# Shaping a minibinder against a HigA antidote protein

The binder covers a mostly helical surface of its target, where nonpolar side chains lie among acidic ones and loops complete the site. That target is a bacterial addiction module antidote protein of the HigA family, and the binder is a 91-residue miniprotein that meets it through helices 1 and 4. All structures and binding effects here are inferred by computation, not measured.

Target sequence: MNDRLDNIHPGEILQEEFLLPMGISAYKLSKDLHIPQTRISQIVKGNRRITADTALRLSAYFGTSPQFWLGLQDDYDLEEQEFILEDELKTIHKEQRSF

Starting binder: PPHSEEDYTEEQRATEDFNVLLGFFARLLKRDGIKVKPSEKQEMLDKALAAPPEEKIAVLEQALRDFAEKHGDMAAFQRIKPIMYAYYGLN

Co-folded model of the target and the binder:
Amino acid sequence: MNDRLDNIHPGEILQEEFLLPMGISAYKLSKDLHIPQTRISQIVKGNRRITADTALRLSAYFGTSPQFWLGLQDDYDLEEQEFILEDELKTIHKEQRSF
Amino acid sequence: PPHSEEDYTEEQRATEDFNVLLGFFARLLKRDGIKVKPSEKQEMLDKALAAPPEEKIAVLEQALRDFAEKHGDMAAFQRIKPIMYAYYGLN
């Protein structure tokens, strides 16, 4: 039985690399982004994905691109699904391409 | 007013950006069993900050590549590189 290494949810990056070092509470962020605090709390806990709406607000606030947040979410989703689908993917064979 | 507005110098902004990217890089390495010491993280940060403004991102990229290569974890570098460019919108 192999233990899986932890996947990096974009909410972990938001909390650990932005909010904590900058001293920004979930409450302050919710007010400044104009979204419910519960959405921020769920994202930080890894229980809610970052949508395009939230990525745009975060990018405007922190000065990143929205693709940074969406890319982190895509990476998380792919890694979760690769773990779940590992055996199923082995049964799918690459189409032979002539180019 | 937003925390990241005109209260920042260019140096402070670069420092914050690079700390985010270095933090993410350290998490990628940790998943592969490699610990980045605080002194090593600071060394990569200082190297990038010492470069001229237009070269700072490229110097950070090279520092990340060199660290990954030294520790035999080029997968972590291949992962962080597109994340770094997305951060700055340089796709």

Each round mutates the working design, the best binder so far, and compares the variant with it.

## Round 1: Asp32Thr

Binder Asp32, in helix 1, only grazes target Leu5. What does threonine do here?

Result: The mutation is predicted to be advantageous and enters the working design. Thr32 rests more fully against target Leu5, although the benefit may come from removing a negative charge near an acidic surface.

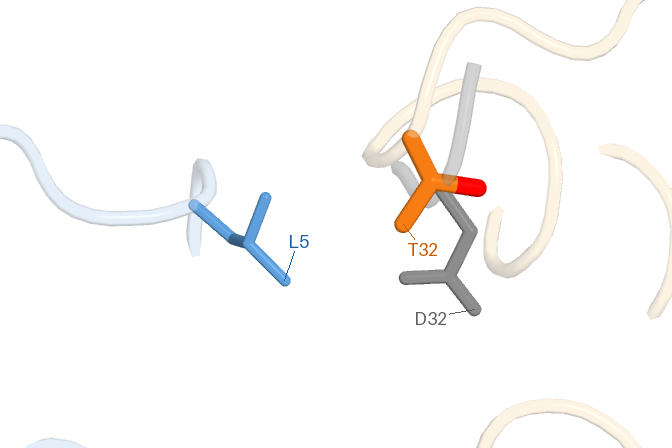
Asp32Thr beside target Leu5, with the old side chain gray, the new one orange and the target residue blue. Dashes in these pictures mark polar contacts in a single prediction; some don't hold up in repeat predictions, and the text doesn't count them.

## Round 2: Tyr87Val

In helix 4, binder Tyr87 lies against target Thr64 and Phe68, and its backbone hydrogen-bonds to that of target Ser65. How does valine compare?

Result: Valine is predicted to be severely damaging, so Tyr87 stays. The variant cannot be placed reliably on the target, perhaps because a short, branched side chain cannot span the surface the ring covers.

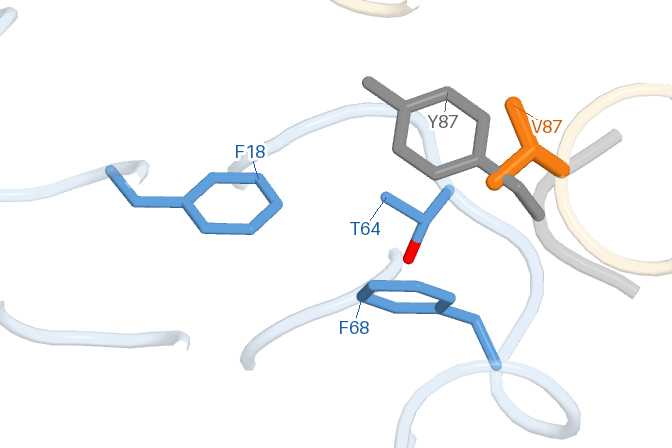
Tyr87Val laid onto the earlier design's pose, with target Phe18, Thr64 and Phe68.

## Round 3: Arg27Tyr

Binder Arg27, in helix 1, forms salt bridges with target Glu12, Glu16 and Glu17 and also leans on that Glu16. What follows from a change to tyrosine?

Result: The prediction is strongly damaging, and Arg27 is kept. Tyr27 touches target Ile8 and Glu12, hydrogen-bonding to the latter, but the binder shifts: its Phe24 leaves target Ile8 and its Arg79 leaves target Asp75. A neutral ring probably cannot replace a positive charge among these glutamates.

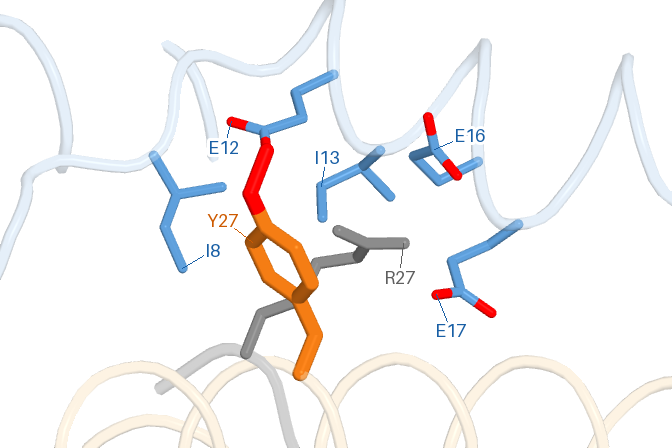
Arg27Tyr with target Ile8, Glu12, Ile13, Glu16 and Glu17.

## Round 4: Glu16Phe

The binder's own Glu16, in helix 1, has no lasting contact with the target. What happens with phenylalanine?

Result: Predicted to be advantageous, Phe16 joins the working design. It settles against target Phe18 and Met22, while binder Arg27 gains contact with target Ile8 and Ile13 and loses its salt bridge to target Glu16. The ring likely helps by burying more nonpolar surface.

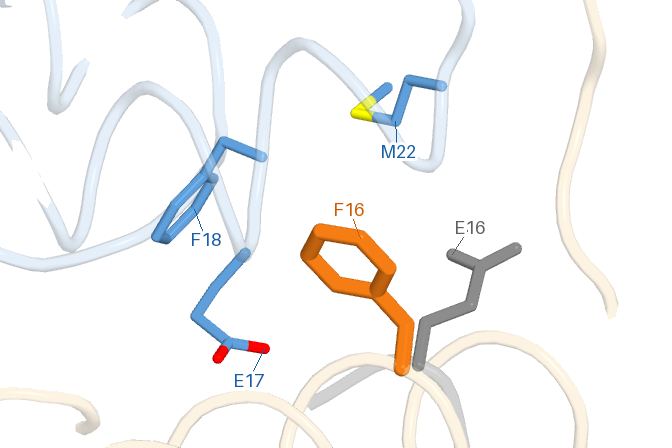
Glu16Phe with target Glu17, Phe18 and Met22.

## Round 5: Pro82Arg

Binder Pro82, in helix 4, does not consistently reach the target. Does arginine make a difference?

Result: Arginine is predicted to be tolerated, with no clear gain, and Pro82 stays. Arg82 forms a salt bridge with target Asp75, while binder Ile83 loses touch with target Gly71. These effects may offset each other.

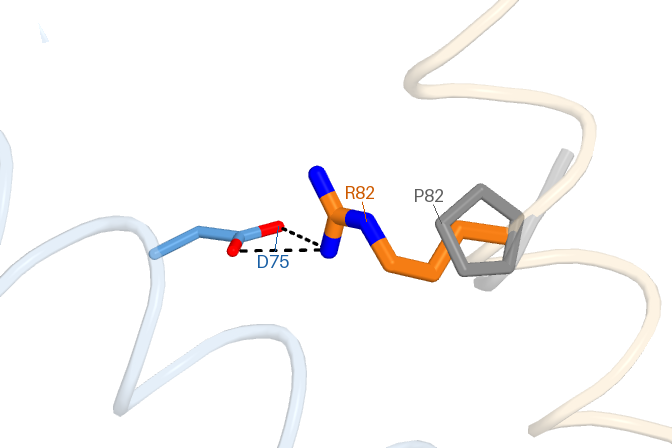
Pro82Arg with target Asp75.

## Round 6: Arg31Asn

From helix 1, binder Arg31 lies along target Leu5 and Ile8, hydrogen-bonds to the backbone of target Asp6 and forms a salt bridge with target Glu79. How does asparagine fare?

Result: The change is predicted to be damaging and is set aside. Asn31 touches target Asp6 and keeps the hydrogen bond, but loses the other partners. Binder Thr32 also parts from target Leu5, and binder Arg79 sits less closely against target Asp75. Arginine's reach and charge both seem useful.

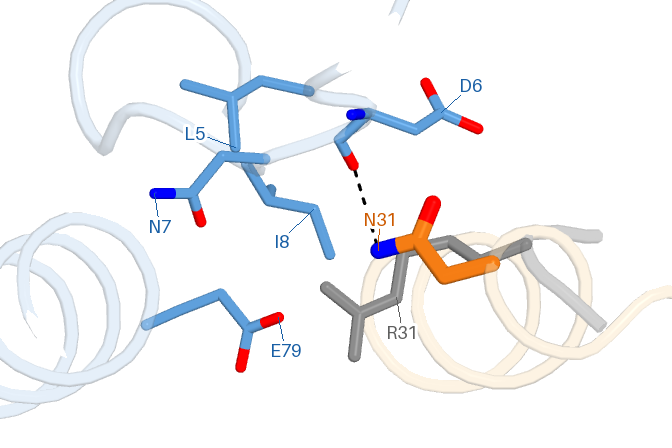
Arg31Asn with target Leu5, Asp6, Asn7, Ile8 and Glu79.

## Round 7: Arg27Glu

Binder Arg27 now rests on target Ile8, Ile13 and Glu17, with salt bridges to target Glu12 and Glu17. What does reversing its charge do?

Result: The predicted effect is severely damaging, and no dependable binding arrangement emerges. Glutamate is probably repelled by the target's acidic cluster, so Arg27 remains.

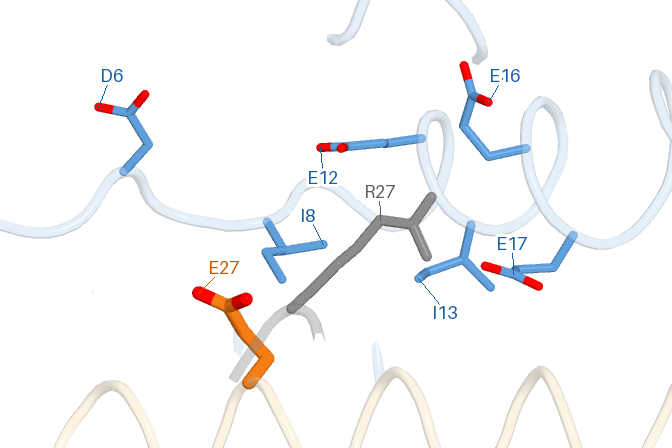
Arg27Glu with target Asp6, Ile8, Glu12, Ile13, Glu16 and Glu17.

## Round 8: Tyr87Met

Binder Tyr87 still covers target Thr64 and Phe68 and shares a backbone hydrogen bond with target Ser65. What if it becomes methionine?

Result: Methionine is predicted to be damaging, and tyrosine is retained. Met87 keeps target Phe68 but loses Thr64 and Ser65. Binder Vall20's neighbourhood also changes, as it now reaches target Phe68, while packing is lost between binder Thr32 and target Leu5 and between binder Arg79 and target Asp75. A flexible chain apparently replaces only part of the broad ring.

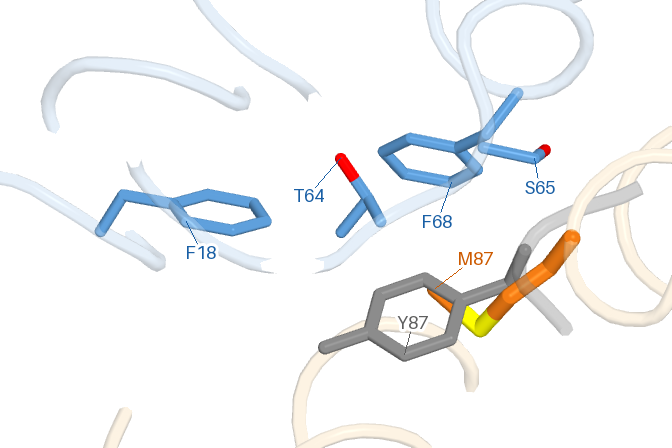
Tyr87Met with target Phe18, Thr64, Ser65 and Phe68.

## Round 9: Val20Trp

Binder Val20, in helix 1, nestles against target Glu17 and Phe18. How does this spot respond to tryptophan?

Result: Tryptophan is predicted to be highly damaging, so Val20 stays. The modelling finds no trustworthy placement for the binder, which suggests that the large ring lacks room.

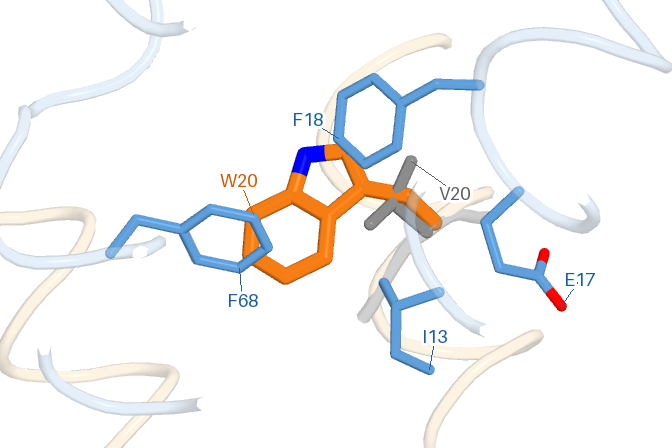
Val20Trp with target Ile13, Glu17, Phe18 and Phe68.

## Round 10: Phe24Ile/Pro82Arg

Binder Phe24, in helix 1, contacts target Ile8, Ile13 and Leu72, while binder Pro82 has no regular partner. What do isoleucine and arginine do together?

Result: The pair is predicted to be advantageous, and both enter the working design. Ile24 fits against target Ile13 and Phe68, and Arg82 forms a salt bridge with target Asp75. Binder Ala86 gains contact with target Phe68, while binder Ile83 loses target Gly71.

Pro82Arg alone makes little difference to the same design in round 5, which points to Ile24, though it may need Arg82 alongside it. The smaller side chain may let the binder settle better around target Phe68.

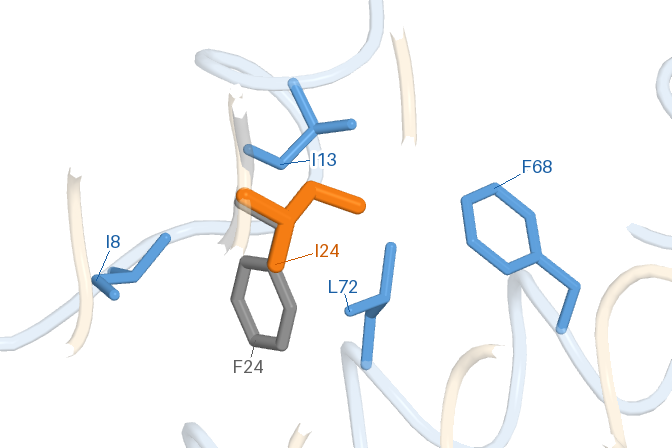
Phe24Ile with target Ile8, Ile13, Phe68 and Leu72.

## Round 11: Arg79Gly

Binder Arg79, in helix 4, leans on target Asp75 and forms salt bridges with it and target Glu79. What is the effect of glycine?

Result: The mutation is predicted to be damaging and is not kept. Gly79 holds no persistent contact. Lost charge pairing is the likely cause, and glycine may also loosen the helix.

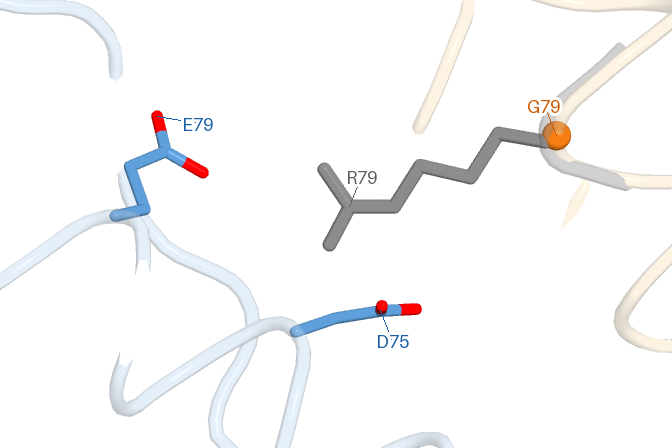
Arg79Gly with target Asp75 and Glu79.

## Round 12: Thr9Ser

Binder Thr9, in helix 1, lies clear of the target. How does serine compare?

Result: The prediction is neutral: serine is tolerated, and Thr9 stays. Ser9 is also out of contact, which probably explains the indifference, although binder Ala86 loses touch with target Phe68.

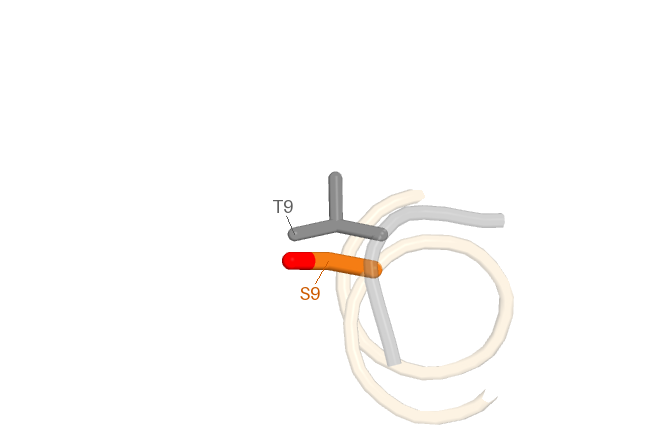
Thr9Ser, with no target residue near enough to draw.

## Round 13: Val20Leu

Binder Val20 still sits against target Glu17 and Phe18. What does leucine bring?

Result: Leucine is predicted to be damaging, leaving valine in place. Leu20 touches the same residues, so the contacts do not explain the result. Taken with tryptophan, it suggests a site with little spare room.

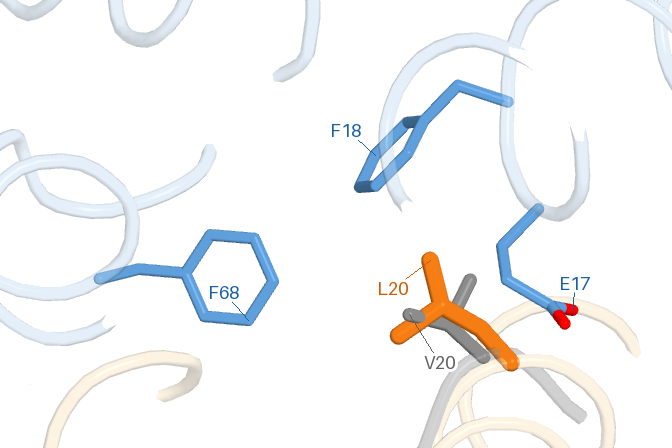
Val20Leu with target Glu17, Phe18 and Phe68.

## Round 14: Thr32Ser

In the current working design, binder Thr32 only brushes target Leu5. What happens with serine?

Result: Serine is predicted to be tolerated without benefit, so Thr32 is kept. Ser32 has no stable contact, suggesting that avoiding aspartate here matters more than touching target Leu5.

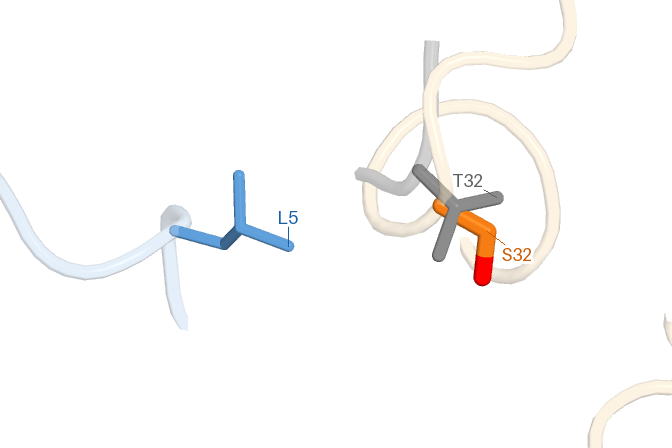
Thr32Ser with target Leu5.

## Round 15: Ala63Leu

Binder Ala63 sits in helix 3, away from the interface. Does leucine change anything?

Result: With the prediction essentially unchanged, leucine is tolerated but not adopted. Leu63 remains out of reach of the target, and a new hydrogen bond from binder Arg13 to the backbone of target Gly63 brings no evident gain.

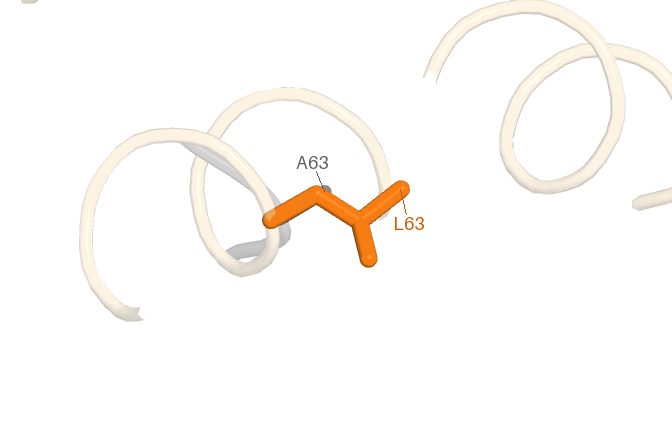
Ala63Leu, with no target residue close enough to show.

## Round 16: Met74Glu/Ala86Gly

In helix 4, binder Met74 has no settled target contact, while binder Ala86 touches target Gln67 and Phe68 and hydrogen-bonds through its backbone to target Ser65. How do glutamate and glycine fare together?

Result: The pair is predicted to be tolerated, and the working design stays as it is. Glu74 finds no partner, and Gly86 keeps the hydrogen bond but loses the packing. Alanine's methyl group may contribute little, though neither mutation is tested alone.

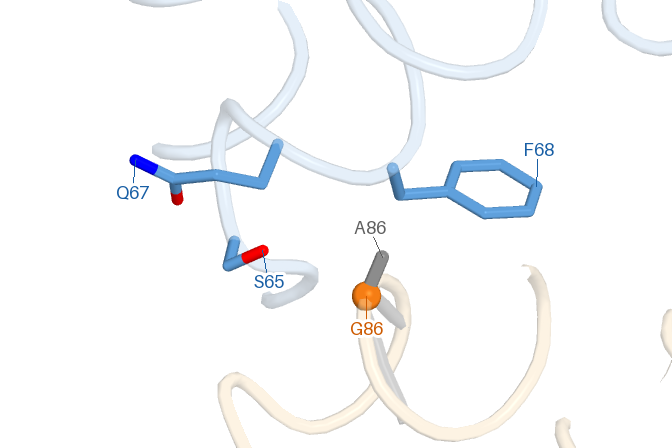
Ala86Gly with target Ser65, Gln67 and Phe68.

## The final design: Glu16Phe/Phe24Ile/Asp32Thr/Pro82Arg

The best design overall is the one from round 10. Together, its mutations are predicted to be strongly advantageous over the start, and its interface is modelled with confidence.

Final binder: PPHSEEDYTEEQRATFDFNVLLGIFARLLKRTGIKVKPSEKQEMLDKALAAPPEEKIAVLEQALRDFAEKHGDMAAFQRIKRIMYAYYGLN

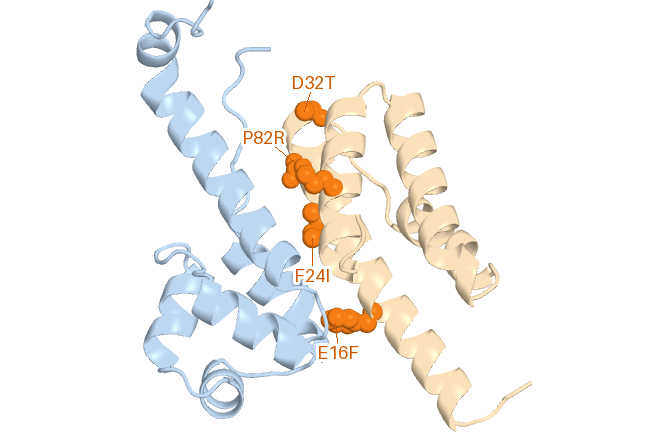
The final complex, with the target pale blue, the binder pale orange and side chains that differ from the start as orange spheres.

## What this target wants from a binder

The predictions favor nonpolar side chains sized to their sites. On binder helix 1, that means phenylalanine at 16 for target Phe18 and Met22, compact valine at 20, and isoleucine at 24, tested only alongside Arg82. On helix 4, they favor tyrosine at 87 across target Thr64 and Phe68, with the backbones of binder positions 86 and 87 bonded to target Ser65. Binder Leu28 and Ile83 add nonpolar contact but are not varied.

They also favor long, positive side chains facing the target's acids. Binder Arg27 matters most, pairing with target Glu12 and Glu17, while binder Arg31 reaches target Glu79 and binder Arg79 pairs with target Asp75 and Glu79. A small, neutral residue suits binder position 32.

The binder changes to avoid, by these predictions, are extra bulk at 20, loss of arginine at 27, 31 or 79, aspartate at 32, and a smaller, nonaromatic side chain at 87.